Interviewer: The target is a DUF5071 domain-containing protein from Janthinobacterium, with this sequence: MSLPLPRDKHDTDNAQALTALRWEELRPAMPQILEWVQDANWPVAAVLLPYLAGIGPRLAPYLKTVLASDDEQWKYVVLLGIVRHSPGLAAAVDGELQRFALSPTAAELEEGVAEVAREILAGSGAGAA

The starting minibinder is: SSDAEEFLLYAKQYSGDPPERQLSAFEGYAASFPEYAARLAEIRRESGSPEEQIRRFLAYLERLVAQ

A model of the two together, with the target as the first chain:
């Protein structure tokens, strides 16, 4: 089945079409879909981020790959736009959040990854009340 | 796919990690699924090594997938 992957960062028609599909249809292309949220300012990212934030913990295996990458801006966008808005997903990637908060690389500090991870962890504890 | 199949996919991503980190990850994922959280807590309370607890929990998920 041919998926409506965006043709460029402005292809919001295809991005919107992706958000209408079932998880089973999206799952095989999840790595490719996540590449379209590398920059939160991309019009396609603005469409995809809220949708991805609603998927829940089953997104975690695919996010783990992004969170282990060397693309610190991509990590930042995923934490800020997806994980922060999904308590179940935040619980599923807690190990990665702890590492970012406690033992960030210099690049992760500079790109705000540690700071947003700390905010998510603090909100988890506070948000439970 | 069933929730158990998705959990098995998640667990596979951690198979190279130390056992206690795997169990911690399973607890995080299971927090959104009361039945899985209860079963994992039960396994964690029973005697056995972390490796055995992982094996038992994965076997539980495999049985659910087979149903």
């Amino acid at each position: 089945m041919s998926l409506p992957l965006p043709r460029d960062k402005h292809d919001t028609d295809n991005a919107q079409a992706l958000t209408a599909l079932r998880w089973e249809e999206l799952r095989p292309a999840m790595p490719q879909i996540l590449e379209w949220v590398q920059d939160a300012n991309w019009p396609v990212a603005a469409v995809l981020l809220p949708y991805l934030a609603g998927i829940g913990p089953r997104l975690a295996p695919y996010l783990k790959t992004v969170l282990a990458s060397d693309d610190e801006q991509w990590k930042y966008v995923v934490l800020l736009g997806i994980v922060r808005h999904s308590p179940g997903l935040a619980a599923a990637v807690d190990g990665e959040l702890q590492r970012f908060a406690l033992s960030p690389t210099a690049a992760e500090l500079e790109e705000g990854v540690a700071e947003v991870a700390r905010e998510i962890l603090a909100g988890s504890g506070a948000g439970a009340a | 796919s069933s929730d158990a199949e998705e959990f098995l996919l998640y667990a596979k991503q951690y198979s190279g990690d130390p056992p206690e980190r795997q169990l911690s990850a399973f607890e995080g994922y299971a927090a959104s699924f009361p039945e899985y959280a209860a079963r994992l807590a039960e396994i964690r309370r029973e005697s056995g090594s972390p490796e055995e607890q992982i094996r038992r929990f994965l076997a539980y998920l495999e049985r659910l997938v087979a149903q």

Designer: Every structure and change in binding here is a computed prediction, not an experimental observation.

Interviewer: Is predicted binding better after swapping binder leucine 9 to valine and tyrosine 10 to phenylalanine, or not?

Designer: Not. It's far worse, with no reliable bound structure. Binder Tyr10 rests against target Ala60, Pro61 and Ala92 and hydrogen-bonds to the Ala92 backbone, while binder Leu9 only grazes the target. Phenylalanine lacks the hydroxyl for that bond, and valine is a poorer helix former, so either could contribute. The starting design remains the template, the best so far and the basis for further swaps.

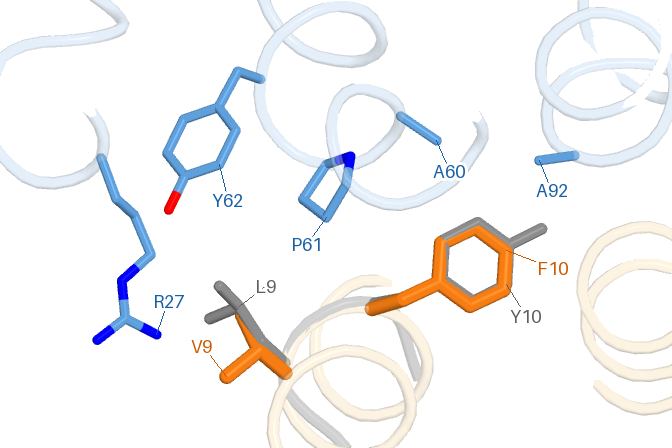
Leucine 9 to valine and tyrosine 10 to phenylalanine are overlaid on the template, with old side chains gray, new ones orange, and target Arg27, Pro61, Tyr62 and Ala92 blue. Here and below, any dashes link polar atoms that lie close in one sampled model; only those that persist from model to model count as bonds in the text.

Interviewer: With tyrosine 14 to phenylalanine and tyrosine 29 to asparagine, is the design predicted to bind less or more avidly than the template?

Designer: Far less avidly. In the template, binder Tyr14 hydrogen-bonds to target Glu96, and binder Tyr29 lies against target Pro57, Arg58 and Ala92. The new design cannot be placed with confidence, but losing either the hydroxyl at 14 or the ring at 29 could be costly.

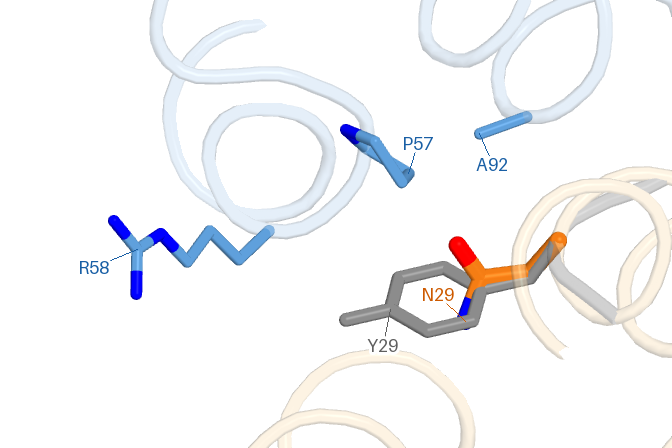
Tyrosine 29 to asparagine is overlaid on the template beside target Pro57, Arg58 and Ala92.

Interviewer: Does swapping glycine 28 to methionine and phenylalanine 33 to tyrosine reduce affinity?

Designer: Yes, predicted affinity falls sharply. Binder Gly28 skims target Gly88, Ala91 and Ala92, and binder Phe33, in a loop, leans on target Pro57. Both swaps add bulk, so crowding is possible, though there is no dependable structure to show it.

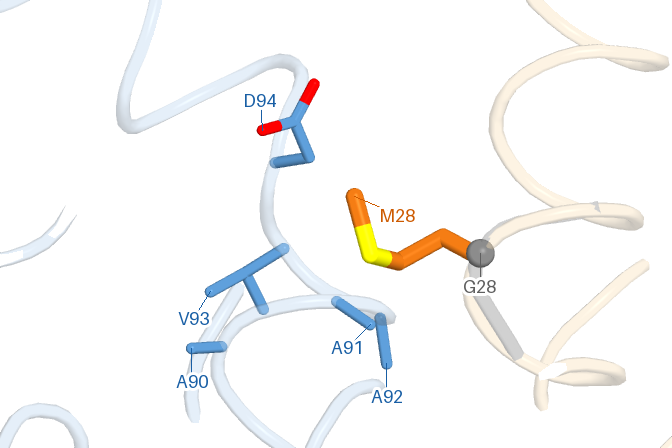
Glycine 28 to methionine is overlaid on the template near target Ala91 and Ala92.

Interviewer: Is modelled binding better after tyrosine 29 to arginine and alanine 31 to glutamine?

Designer: No, it's worse, and the new contacts are uncertain. Both sit in the binder's second helix, where Ala31 just brushes target Ala91. Arginine replaces an aromatic ring with a positive charge near target Arg58, which may repel it, but the glutamine's share is unknown.

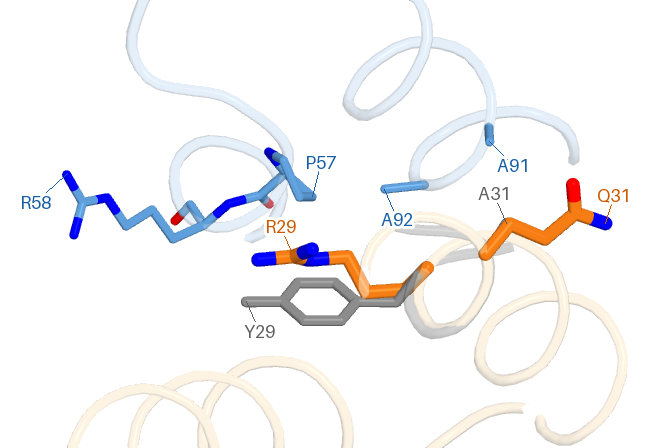
Tyrosine 29 to arginine and alanine 31 to glutamine are overlaid on the template by target Pro57, Arg58, Ala91 and Ala92.

Interviewer: Should glutamine 13 to glutamate with glycine 28 to methionine bind less or more avidly?

Designer: Much less avidly, by prediction, with no settled placement. Binder Gln13 touches target Pro61 and Lys64. A negative charge might seem suited to that lysine, yet no benefit shows. Methionine at 28 appears in another losing pair, which makes it suspect without isolating it.

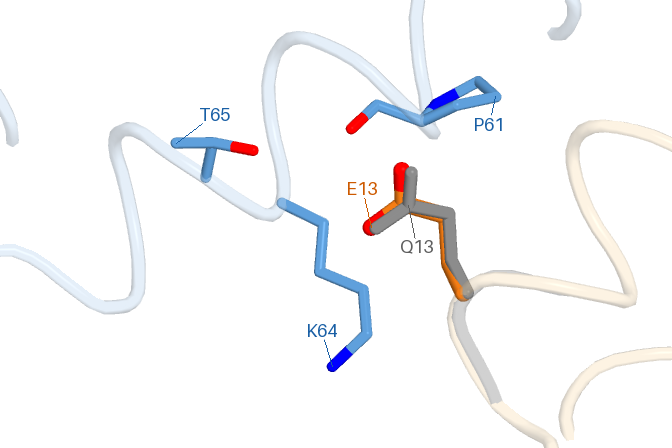
Glutamine 13 to glutamate is overlaid on the template beside target Pro61, Lys64 and Thr65.

Interviewer: Do glutamate 6 to glutamine and alanine 31 to threonine lower affinity?

Designer: Yes, computed affinity drops steeply, and the bound arrangement is unclear. Binder Glu6 forms a salt bridge with target Arg27, hydrogen-bonds to Trp23, and lies against Trp23 and Arg58. Glutamine keeps the shape but loses the charge that suits those arginines. Threonine, branched near its backbone, may also strain the second helix.

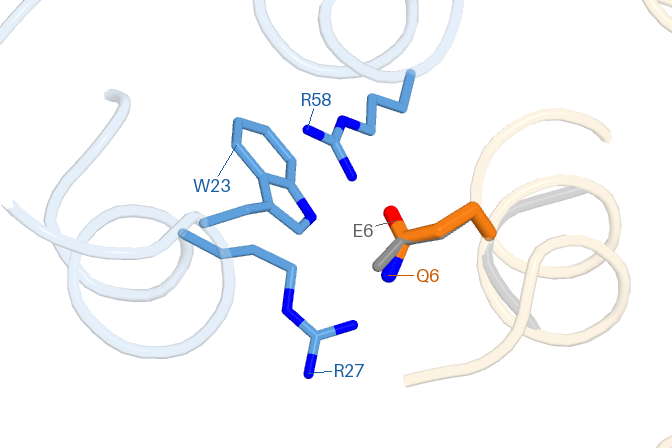
Glutamate 6 to glutamine is overlaid on the template among target Trp23, Arg27 and Arg58.

Interviewer: Is binding better after phenylalanine 33 to tyrosine alone, or not?

Designer: It's predicted to be far worse, with no trustworthy complex. Binder Phe33 meets target Pro57, a nonpolar contact that may leave an added hydroxyl without room or a partner. This swap could account for the earlier loss when it was paired with methionine at 28.

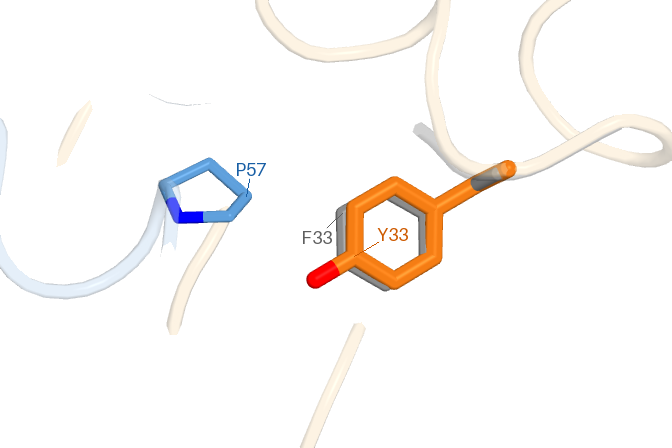
Phenylalanine 33 to tyrosine is overlaid on the template next to target Pro57.

Interviewer: Does the design with serine 1 to arginine and tyrosine 14 to alanine bind less or more avidly?

Designer: Less avidly, the prediction says, and its placement is unresolved. Binder Ser1 hardly reaches target Glu24, whereas binder Tyr14 rests on target Lys64 and bonds to Glu96. Alanine is too short to do the same, a plausible cause, although the arginine could also matter.

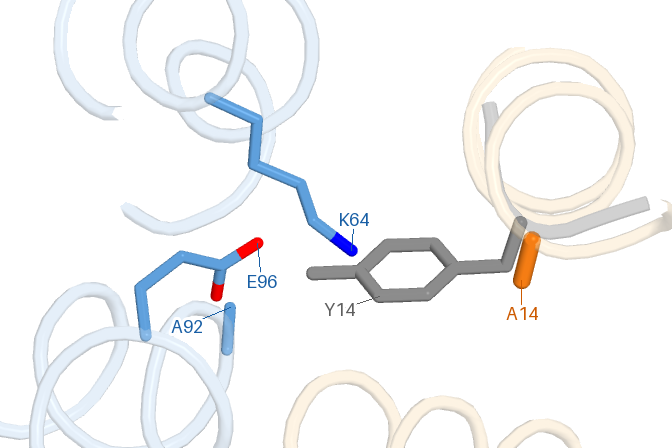
Tyrosine 14 to alanine is shown with target Lys64, Ala92 and Glu96.

Interviewer: Does swapping glutamate 6 to aspartate and alanine 25 to serine reduce affinity?

Designer: No, predicted affinity rises greatly. Binder Asp6 keeps the salt bridge to target Arg27, the hydrogen bond to Trp23 and the contact with Arg58, though it stops packing against Trp23. Elsewhere, binder Asp3 gains a salt bridge to target Arg58, and binder Tyr14 settles against target Glu96. The shorter acid may seat the first helix better. Position 25 has no lasting target contact before or after, but could help indirectly. Both swaps enter the template.

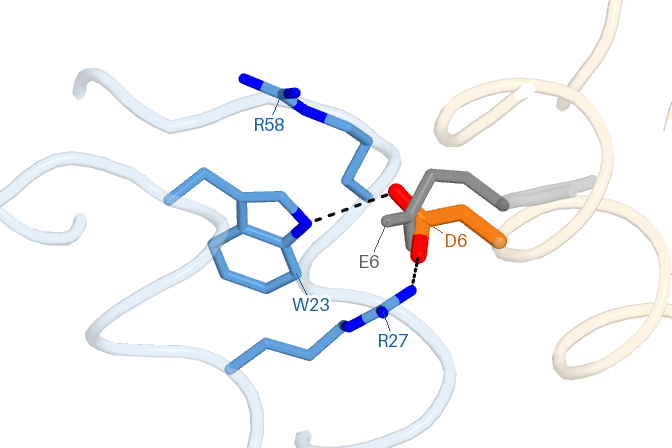
Glutamate 6 to aspartate is shown with target Trp23, Arg27 and Arg58.

Interviewer: On that template, is binding better after tyrosine 14 to arginine and glycine 28 to tryptophan?

Designer: No, it's modelled as far worse, without a convincing fit. Arginine could in principle pair with target Glu96, but it removes the ring lying against that residue and Lys64. Tryptophan probably struggles to fit where glycine sits close to target Ala91 and Ala92.

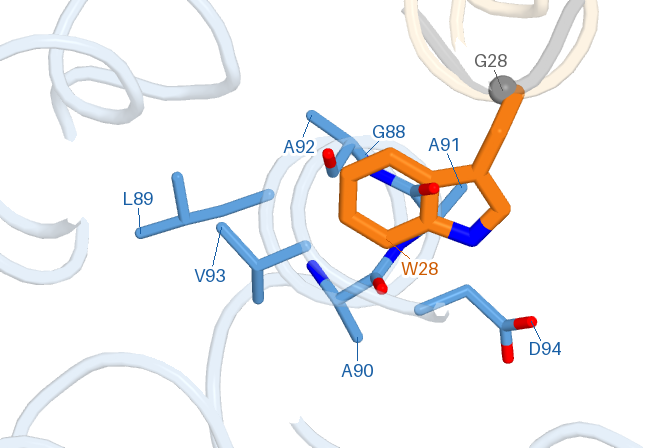
Glycine 28 to tryptophan is overlaid on the template along target Gly88 through Asp94.

Interviewer: With tyrosine 10 to tryptophan and tyrosine 29 to glutamine, is binding expected to be less or more avid?

Designer: Far less avid. Both binder tyrosines touch target Ala92, and each meets a target proline, whose ring suits an aromatic face. The new contacts are unknown, but tryptophan changes the size and bonding geometry at 10, and glutamine removes the ring at 29.

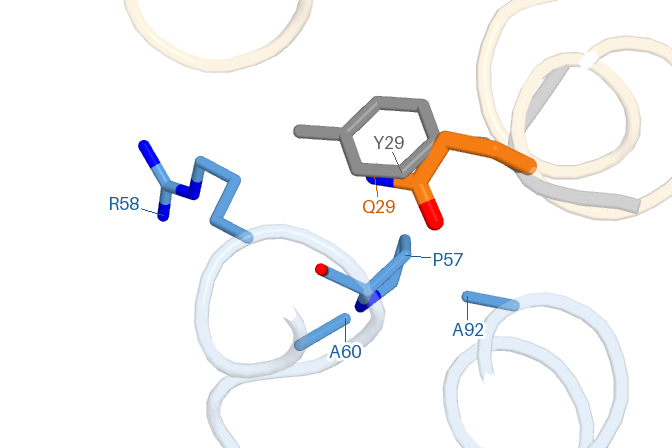
Tyrosine 29 to glutamine is overlaid on the template near target Pro57, Arg58, Ala60 and Ala92.

Interviewer: Do tyrosine 10 to leucine and glycine 28 to valine weaken affinity?

Designer: Yes, the predicted loss is large, and no clear binding mode emerges. Leucine is hydrophobic, but cannot reproduce binder Tyr10's hydrogen bond to the target Ala92 backbone. Valine adds bulk near that same alanine, so either swap may be responsible.

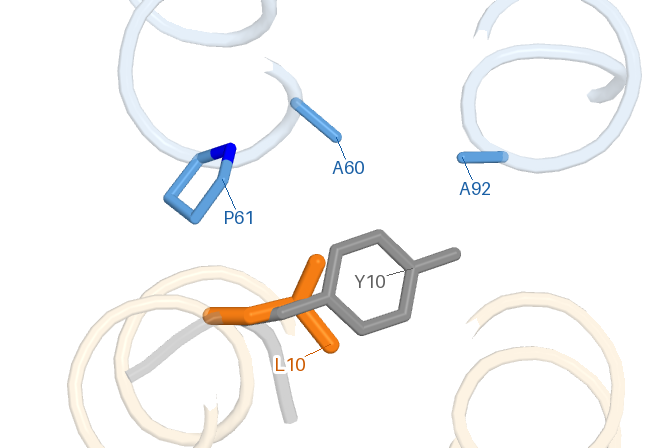
Tyrosine 10 to leucine is shown with target Ala60, Pro61 and Ala92.

Interviewer: Is binding better after glutamine 13 to serine, or not?

Designer: Not better; it's predicted to be about the same. Binder Ser13 still touches target Lys64 but gives up glutamine's contact with Pro61, which suggests that contact adds little. The template keeps Gln13.

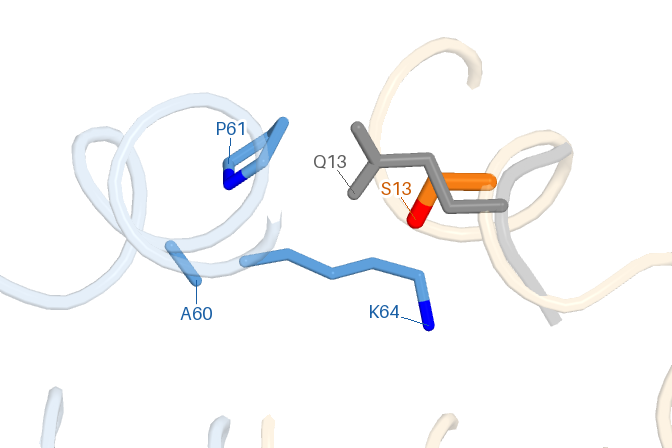
Glutamine 13 to serine is shown with target Ala60, Pro61 and Lys64.

Interviewer: Does the leucine 9 to tyrosine design bind less or more avidly than the template?

Designer: Far more avidly, by prediction, and this swap alone earns the credit. In the current template, binder Leu9 already rests against target Pro61 and Tyr62. Tyr9 has the same partners, so its broad ring presumably fits their rings better. The gain comes despite losing the salt bridge from binder Asp3 to target Arg58. Tyr9 joins the template.

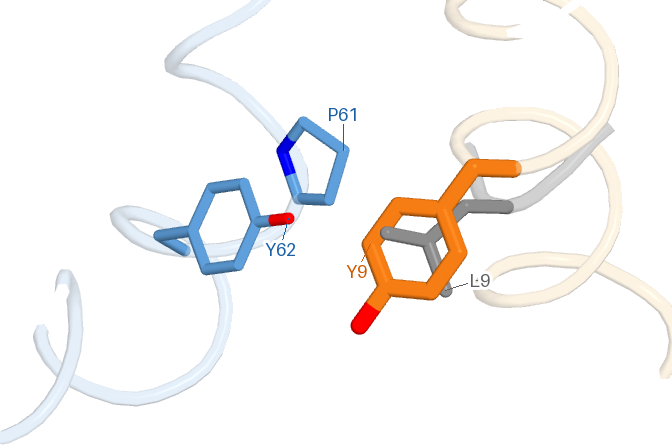
Leucine 9 to tyrosine is shown with target Pro61 and Tyr62.

Interviewer: Does swapping serine 1 to methionine and aspartate 6 to alanine reduce affinity?

Designer: Yes, computed affinity falls a long way, leaving no reliable complex. In this template, binder Ser1 hydrogen-bonds to target Glu24 and Arg27, while binder Asp6 simply lies against target Arg58. The swaps remove a hydroxyl and a negative charge near target arginines, and either loss could matter.

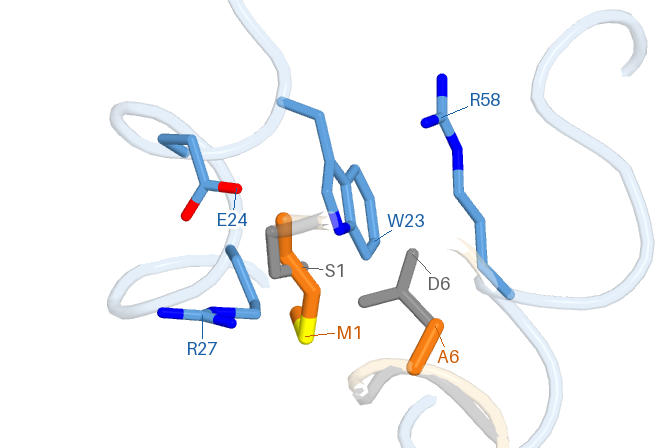
Serine 1 to methionine and aspartate 6 to alanine are overlaid on the template by target Trp23, Glu24, Arg27 and Arg58.

Interviewer: Is predicted binding better after glutamine 13 to tryptophan and tyrosine 14 to arginine?

Designer: No, far worse. Binder Trp13 keeps glutamine's partners and adds target Ala60, Val93 and Glu96. Binder Arg14 forms a salt bridge with target Glu96 and bonds to the Ala92 backbone, but tyrosine's packing against Lys64 and Glu96 is gone. The binder also shifts, and its Tyr29 leaves target Ala92. The new contacts apparently cannot repay the disturbed fit.

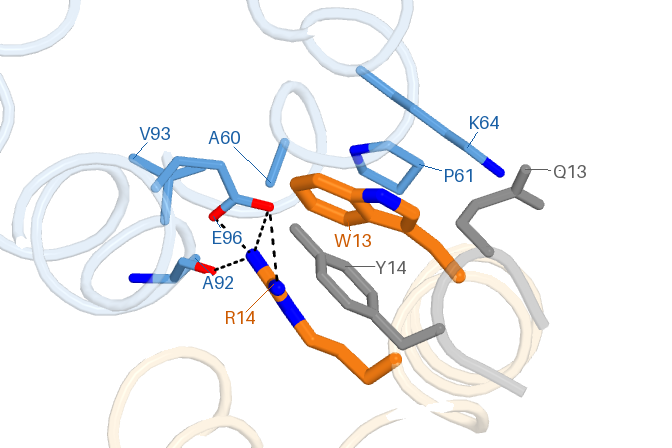
Glutamine 13 to tryptophan and tyrosine 14 to arginine are shown with target Ala60, Pro61, Lys64, Ala92, Val93 and Glu96.

Interviewer: With glutamine 13 to aspartate and tyrosine 29 to histidine, is binding less or more avid?

Designer: Much less avid in the prediction, with the placement uncertain. Histidine is smaller and more polar than tyrosine, and may cover target Pro57, Arg58 and Ala92 poorly. Aspartate, though near target Lys64, is less favorable in a helix than glutamine. Their effects cannot be separated, and neither is kept.

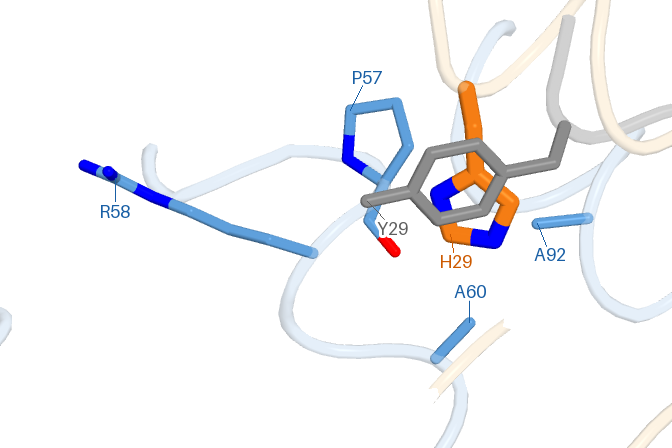
Tyrosine 29 to histidine is overlaid on the template near target Pro57, Arg58, Ala60 and Ala92.

Interviewer: Which design ranks best overall?

Designer: The one carrying glutamate 6 to aspartate, leucine 9 to tyrosine and alanine 25 to serine, which is predicted to bind far better than the start and has a confidently modelled interface: SSDAEDFLYYAKQYSGDPPERQLSSFEGYAASFPEYAARLAEIRRESGSPEEQIRRFLAYLERLVAQ

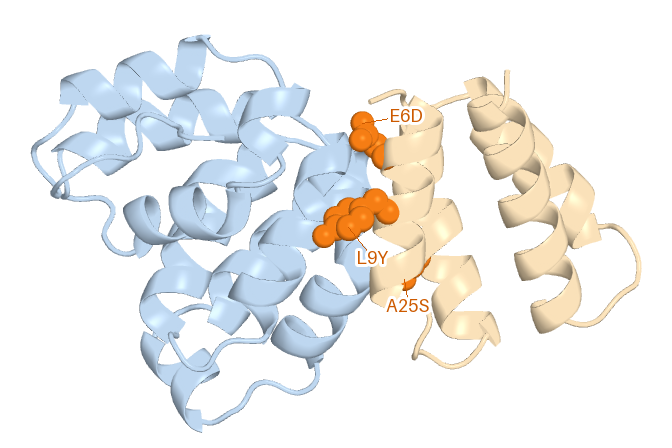
The whole complex shows the target in pale blue and the binder in pale orange, with binder Asp6, Tyr9 and Ser25 as orange spheres.

Interviewer: What does this target want from a binder?

Designer: The predictions favor aromatic rings against the prolines and alanines of its helices. On the binder's first helix, that means Tyr9 against target Pro61 and Tyr62, and Tyr10 against target Ala60, Pro61 and Ala92, with a hydrogen bond to the Ala92 backbone. Binder Tyr29 and Phe33 cover target Pro57 from the second helix and a loop.

Polar contacts complete the fit: binder Tyr14 bonding to target Glu96 while resting on Lys64, a short acid at binder position 6 near target Arg58, and binder Ser1 beside target Glu24 and Arg27. Binder position 13 accepts glutamine or serine.

The clearest thing to avoid is an added hydroxyl at binder position 33. On the weaker evidence of paired swaps, the predictions also discourage replacing the tyrosines at 10, 14 and 29, neutralizing position 6, or putting a bulky side chain in place of Gly28.